A phenylalanine on one helix of the target, a putative oxidoreductase, stands out in a site that also takes in a strand and a second helical surface. A 93-residue minibinder covers the site with two helices and a strand. All structures and outcomes here are unverified predictions from a model, not measurements.

Target: MKQPEAAVINVSSALGIVPKESAPVYCATKAAIHSFSKSLRYQLEKTPVKVFEIIPSLVDTDMTRGRGKGKISPETLAKEVIKGLKKDNYEIRVGLVKILFLVNRVLPSLAERVIRNG

Starting binder: SERRAREYVEVGRRVARELGIPVVMIDFGSPLALFSAADDLPPEVRAILRRNYRQLADFYARNGQAREILVSVPDPDDPGRRVVRDILDLLEQ

Here is the predicted structure of the unmutated complex.
Amino acid sequence: MKQPEAAVINVSSALGIVPKESAPVYCATKAAIHSFSKSLRYQLEKTPVKVFEIIPSLVDTDMTRGRGKGKISPETLAKEVIKGLKKDNYEIRVGLVKILFLVNRVLPSLAERVIRNG
Amino acid sequence: SERRAREYVEVGRRVARELGIPVVMIDFGSPLALFSAADDLPPEVRAILRRNYRQLADFYARNGQAREILVSVPDPDDPGRRVVRDILDLLEQ
Repeated sequence: MKQPEAAVINVSSALGIVPKESAPVYCATKAAIHSFSKSLRYQLEKTPVKVFEIIPSLVDTDMTRGRGKGKISPETLAKEVIKGLKKDNYEIRVGLVKILFLVNRVLPSLAERVIRNG
Repeated sequence: SERRAREYVEVGRRVARELGIPVVMIDFGSPLALFSAADDLPPEVRAILRRNYRQLADFYARNGQAREILVSVPDPDDPGRRVVRDILDLLEQ
């Protein structure tokens, strides 16, 4: 076997797409990771290494960890990641993030209102 | 935080075990231990990863966020154990 297929998984946040008012720098860093992940994926697309982005939770940050609702277990995260990798779903949205992204596509002003002060 | 880092290590272990491939989990702003055989990657892939993650780490350092990208690799002094290393150090080897 010449080269194993491998995966790089960058942990980002929905806050990089729909930011909150209280943490502009944190939200900017997550937007940077989102853009970085897509660009890196292009550089590696002709290699046996695939680049994925996982968006694990609205509340999975150092500032809100253990305090927020929607806490996702490592078991659940692993299942979502495995499913995404098998289907080549490069942006793996977990839990309530799936709902937020759907709302953001259809009614972006509502998504903004829900997250802005959250 | 240390708790979040441990959770992502567990996620990476489960994914790598199930899929039978190396998996590198990277969370900026907290240490991660990854199930990666970085020295198993082709040299050209390692160069791409090193260049890009070096630039990203520099960007975050200049903007007030220190980051480490940590991987779990076999301990060279004890083959049955794994140790945590900075991925940038491993990619430069």

Each round makes replacements in the best binder so far, called the reference.

## Round 1

Q: Do leucine 19 to phenylalanine and tyrosine 60 to phenylalanine improve on the reference?

A: No, predicted binding is on par. Phe19 keeps leucine's contacts with target Leu85 and Lys86, adding Ile82 and a backbone hydrogen bond to Gln3. Phe60, lacking a hydroxyl, loses the bond to target Thr29's backbone. Gains and losses may cancel.

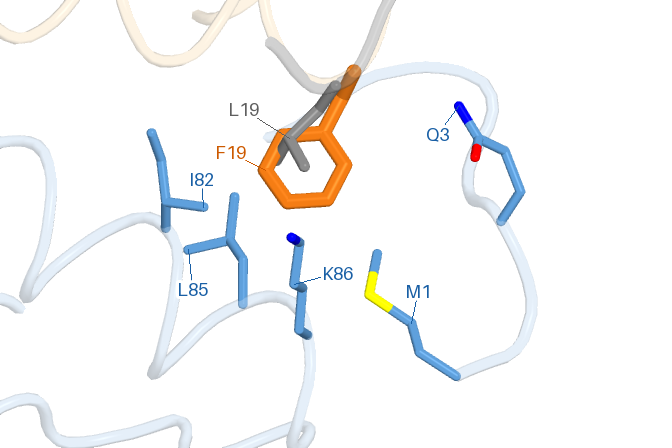
Leucine 19 to phenylalanine near target Gln3, Ile82, Leu85 and Lys86, with old side chain gray, new orange and target blue. Only one of the repeated predictions is pictured each time, with dashes for its possible hydrogen bonds; the text follows the consensus of the predictions, so the two can differ.

## Round 2

Q: Are arginine 4 to alanine and isoleucine 26 to alanine likely to harm binding?

A: No, they are likely neutral. Arg4 only grazes the target. Position 26 bonds to target Ile9 and Val11 through its backbone, which alanine does too.

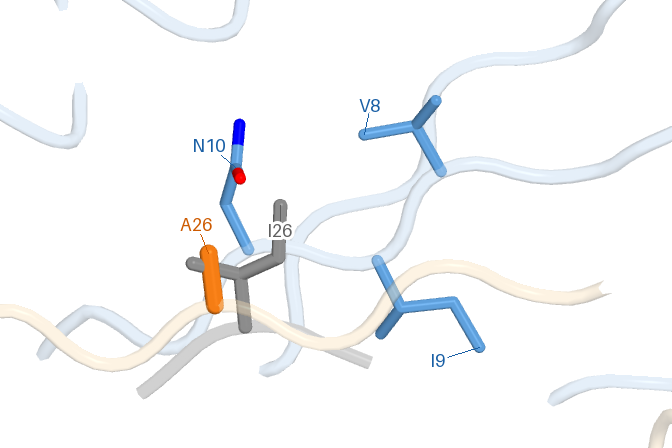
Isoleucine 26 to alanine beside target Val8, Ile9 and Asn10.

## Round 3

Q: Are arginine 14 to leucine and leucine 32 to alanine bad news?

A: No, good news: predicted binding rises, and both carry forward. On the first helix, Leu14 gives up a salt bridge to target Glu75 but still packs against Glu75 and Ala78 and adds Pro74. Nonpolar packing may suit this spot, though position 32, without steady target contact, could contribute.

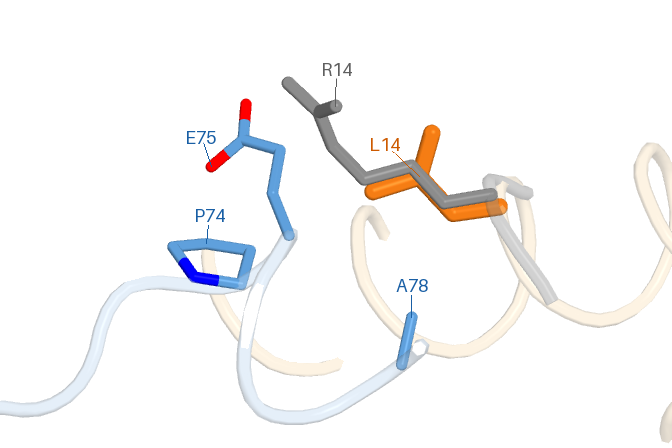
Arginine 14 to leucine beside target Pro74, Glu75 and Ala78.

## Round 4

Q: Do serine 1 to valine and arginine 4 to tyrosine improve on the reference?

A: No, the model predicts a step backward. In this reference Arg4 forms a salt bridge with target Asp60, despite the like charge of nearby Lys30. Neither new residue holds a steady contact, so the lost bridge may matter.

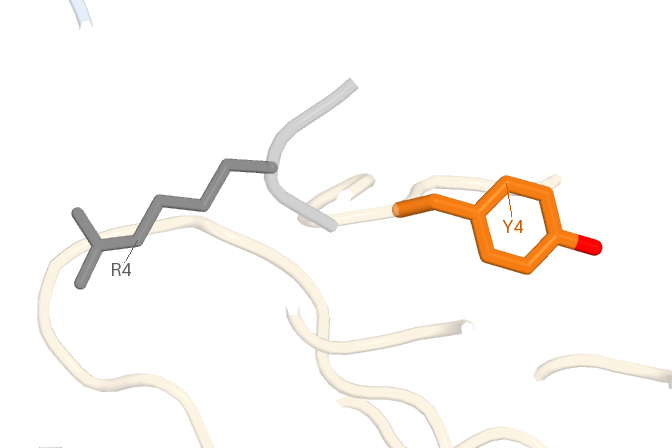
Arginine 4 to tyrosine, with the old binder overlaid on the new pose.

## Round 5

Q: Are isoleucine 21 to alanine and tyrosine 53 to leucine likely to be harmful?

A: No, likely neutral. Ala21 keeps target Glu5 but leaves Pro4 and Ala6. Leu53 keeps target Phe36 but loses Leu40 and the hydrogen bond to Asn10. Those contacts appear dispensable here.

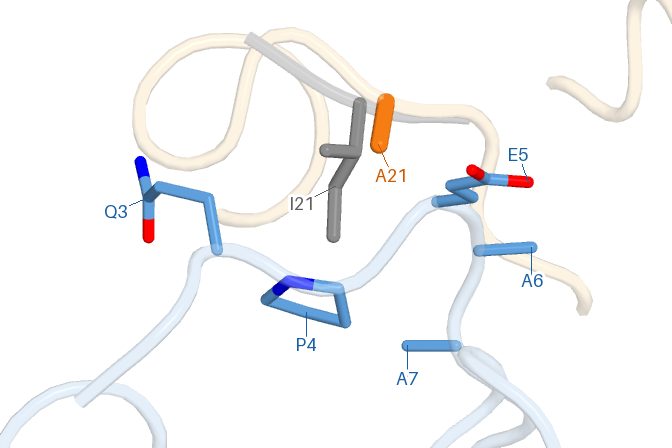
Isoleucine 21 to alanine beside target Pro4, Glu5 and Ala6.

## Round 6

Q: Are proline 31 to threonine, serine 36 to leucine and leucine 41 to phenylalanine bad news?

A: No, the prediction is neutral. Leu41 only brushes target Ala6, whereas the larger Phe41 packs against Ala6, Val8 and Val49. The other two loop positions make no steady contact, and Arg4 loses its salt bridge.

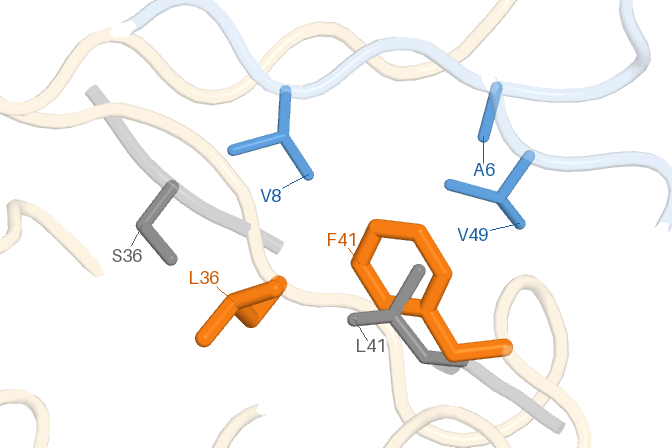
Leucine 41 to phenylalanine and serine 36 to leucine, with target Ala6, Val8 and Val49.

## Round 7

Q: Do arginine 4 to alanine and tyrosine 8 to proline improve on the reference?

A: No, predicted binding worsens. Ala4 loses the bridge to target Asp60, and position 8 trades target Val11 for Met63. Proline disrupts helices, and Ala4 is tolerated on round 2's earlier reference, so Pro8 is the likelier cause.

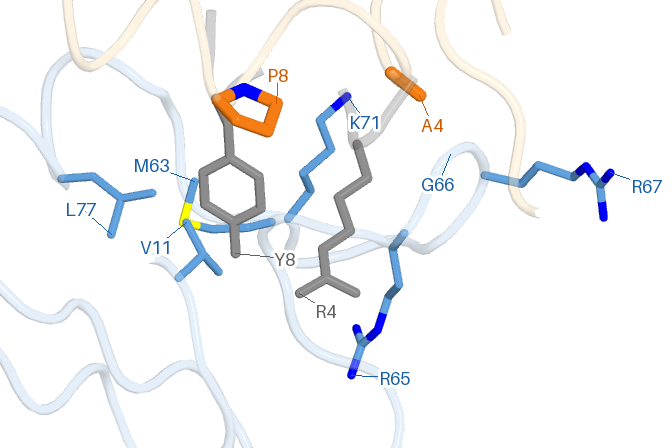
Arginine 4 to alanine and tyrosine 8 to proline, with target Val11, Met63 and Leu77.

## Round 8

Q: Are glutamate 10 to methionine and leucine 49 to glutamine likely to be harmful?

A: Yes, likely harmful. Met10 still touches target Pro74 and removes a like charge near Glu75. On the second helix, Leu49 packs against target Val8 and Leu40, but Gln49 only grazes Val8. A polar amide probably suits this greasy patch poorly.

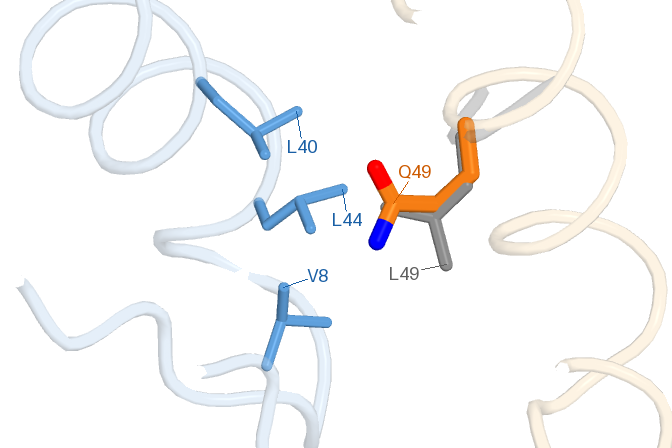
Leucine 49 to glutamine among target Val8, Leu40 and Leu44.

## Round 9

Q: Are isoleucine 26 to alanine and leucine 49 to alanine bad news?

A: Yes, predicted binding suffers. Ala26 keeps its backbone bonds, as in round 2, while Ala49 reaches neither target Val8 nor Leu40. With round 8, this suggests position 49 needs nonpolar bulk.

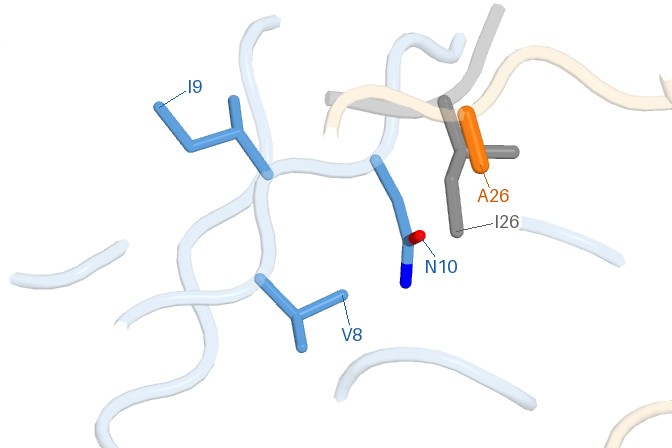
Isoleucine 26 to alanine next to target Val8, Ile9 and Asn10.

## Round 10

Q: Do glutamate 7 to tryptophan and proline 22 to lysine improve on the reference?

A: Yes, a predicted improvement, and both carry forward. Trp7 exchanges a salt bridge with target Lys71 for broad packing on Met63, Thr64, Ile72, Ser73 and Leu77, retaining Pro74. Lys22 has the backbone NH that proline lacks, and extends strand pairing from target Ala7 to Glu5. Either could explain the gain.

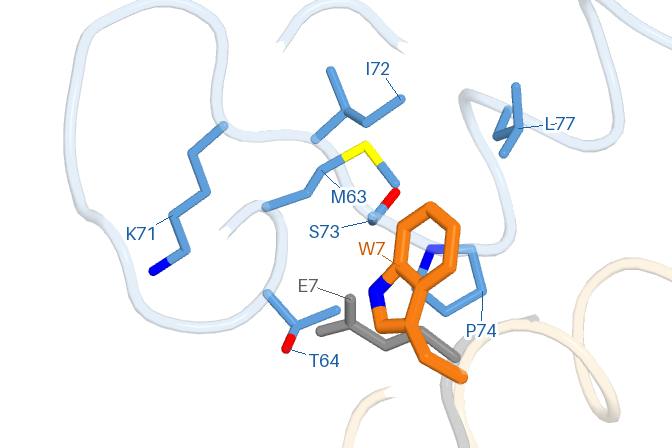
Glutamate 7 to tryptophan near target Met63, Lys71, Pro74 and Leu77.

## Round 11

Q: Are alanine 37 to asparagine and tyrosine 60 to glutamine likely to be harmful?

A: No, likely a large benefit, and both carry forward. Position 37 makes no steady target contact. Tyr60 packs on target Thr29 and bonds to its backbone, whereas Gln60 only skims Thr29 and Ile33. The contacts do not explain the gain.

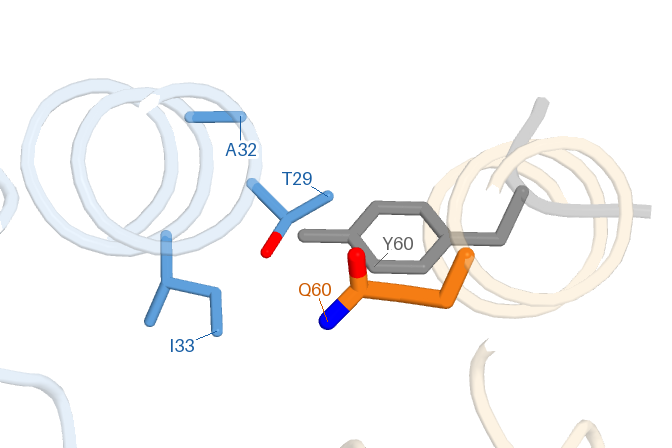
Tyrosine 60 to glutamine near target Thr29, Ala32 and Ile33.

## Round 12

Q: Are tryptophan 7 to glutamate, proline 31 to threonine and serine 36 to leucine bad news?

A: Yes, predicted binding drops. Glu7 regains the bridge to target Lys71 but gives up most of tryptophan's packing and a hydrogen bond to Ile72's backbone. Thr31 has no steady contact, and Leu36 just grazes target Ala6. This round alone cannot assign the cost.

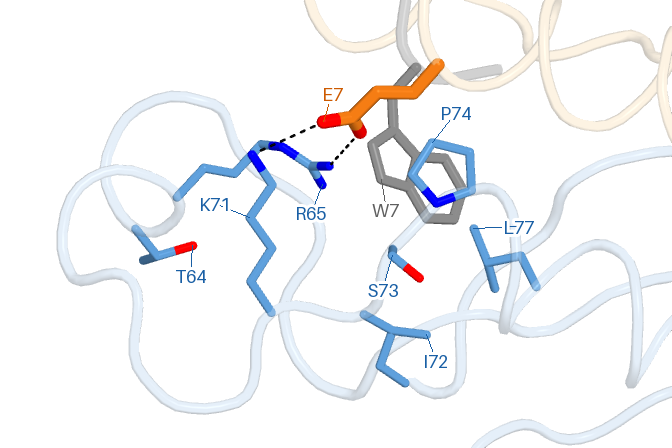
Tryptophan 7 to glutamate near target Lys71, Ile72 and Pro74.

## Round 13

Q: Do phenylalanine 35 to isoleucine and serine 36 to leucine improve on the reference?

A: No, the model predicts a large step backward. Neither position steadily touches the target before or after, so contacts offer no explanation. The binder's own loop may be disturbed.

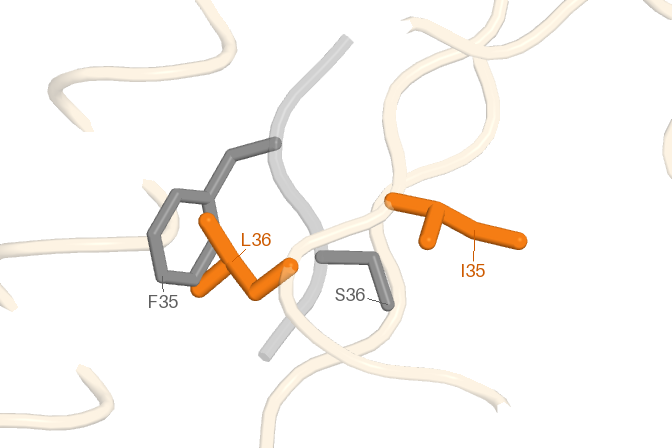
Phenylalanine 35 to isoleucine and serine 36 to leucine, with no target residue close enough to draw.

## Round 14

Q: Are tryptophan 7 to glutamate, proline 31 to threonine and leucine 41 to phenylalanine likely to be harmful?

A: No, likely beneficial, and all three carry forward. Glu7 again trades packing for the bridge to target Lys71, Thr31 makes no steady contact, and Phe41 reaches target Val49. Compared with round 12, this favors Phe41 with Ser36 over Leu41 with Leu36, and shows that Trp7 is not essential.

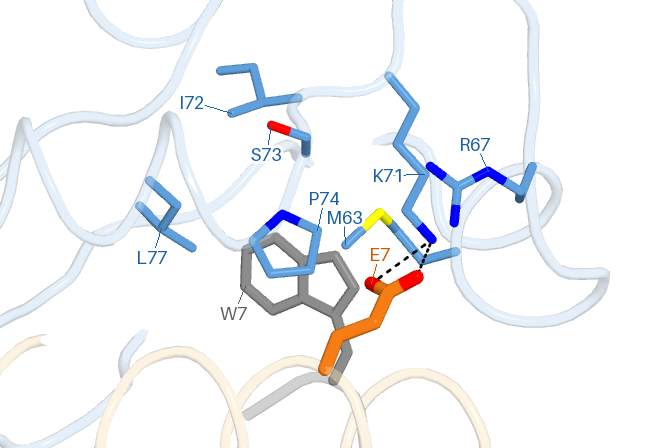
Tryptophan 7 to glutamate near target Met63, Lys71 and Pro74.

## Round 15

Q: Are glutamate 10 to glutamine and valine 11 to threonine bad news?

A: Yes, predicted binding suffers. Gln10 keeps target Pro74 and sheds the like charge near Glu75. Thr11 keeps target Leu77 and Ala78 but loses Pro74, and its hydroxyl may fit this nonpolar surface poorly. Both rounds replacing Glu10 fare worse, however, so it may matter too.

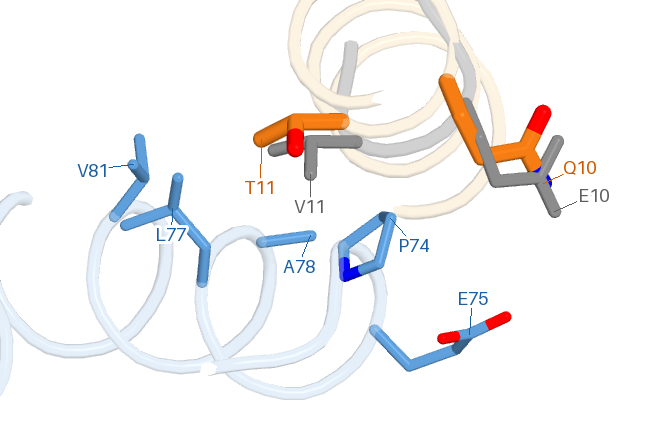
Glutamate 10 to glutamine and valine 11 to threonine, with target Pro74, Glu75, Leu77 and Ala78.

## Round 16

Q: Do lysine 22 to proline and isoleucine 26 to valine improve on the reference?

A: No, predicted binding is far worse. Val26 keeps its backbone bonds, while Pro22 loses the one to target Glu5. Since even alanine is tolerated at 26 in round 2, proline is the likelier cause, consistent with round 10.

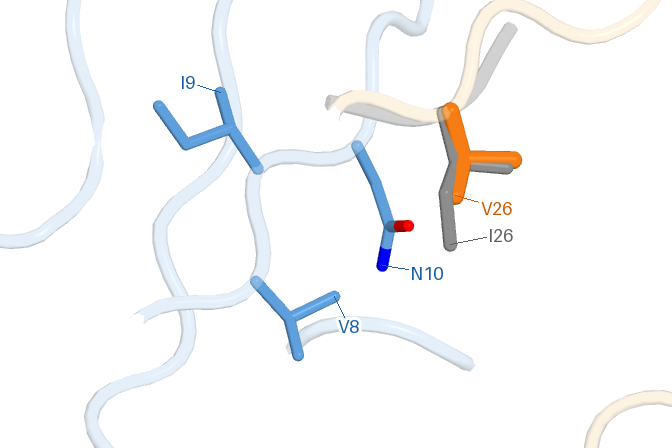
Isoleucine 26 to valine beside target Val8, Ile9 and Asn10.

## Round 17

Q: Are aspartate 27 to serine and valine 45 to leucine likely to be harmful?

A: Yes, likely very harmful. Position 27 only grazes target Val11 either way. Val45 packs against target Leu44, Thr47 and Val49, but Leu45 keeps only Val49, and other second-helix contacts vanish. The longer side chain may unseat that helix, though Ser27 could share responsibility.

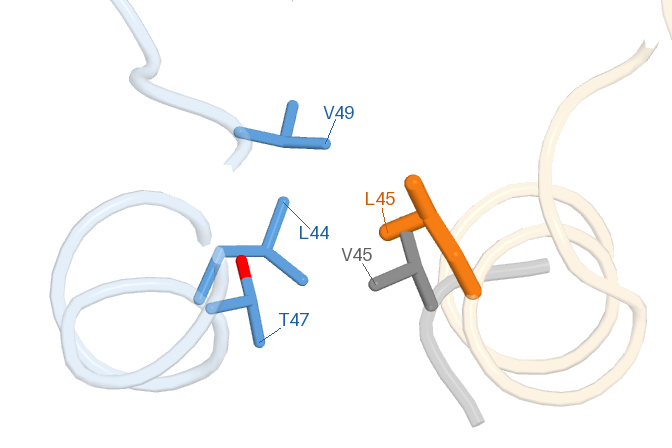
Valine 45 to leucine near target Leu44, Thr47 and Val49.

## What the target wants

The best design comes from round 14 and is predicted to bind far better than the start. It carries Leu14, Lys22, Thr31, Ala32, Asn37, Phe41 and Gln60.

Final binder: SERRAREYVEVGRLVARELGIKVVMIDFGSTAALFSNADDFPPEVRAILRRNYRQLADFQARNGQAREILVSVPDPDDPGRRVVRDILDLLEQ

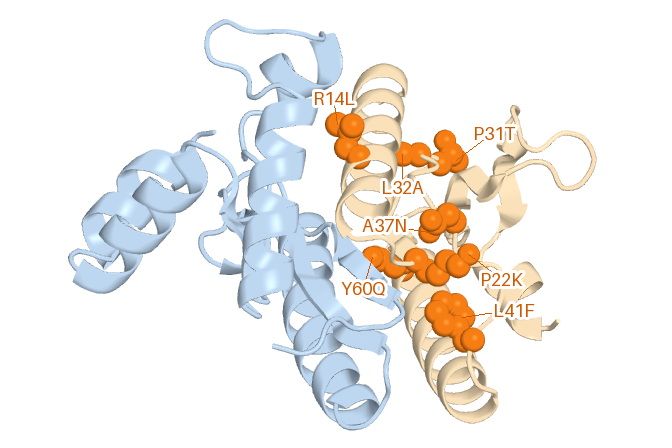
The final complex, target pale blue and binder pale orange, with side chains that differ from the start as orange spheres.

The predictions favor a binder strand that pairs through positions 22, 24 and 26 with target Glu5, Ala7, Ile9 and Val11. Position 22 appears to need a backbone NH, while the side chain at 26 seems less important.

On the first helix, they favor nonpolar residues at 11, 14, 15 and 19 along the target surface from Pro74 to Leu85. Position 7 accepts either a salt-bridging glutamate or a broadly packing tryptophan.

On the second helix, they favor compact Val45 against target Leu44, Thr47 and Val49, and bulky, nonpolar Leu49 against Leu40, with Phe41 in the preceding loop. Binder Asn52, Tyr53 and Leu56 cover target Phe36. Asn37 and Gln60 are favored as a pair, for reasons the contacts leave open.

Although no replacement is tested alone, the predictions argue against proline at 8 or 22, polar residues at 11 or 49, alanine at 49, leucine at 45, and isoleucine at 35 together with leucine at 36.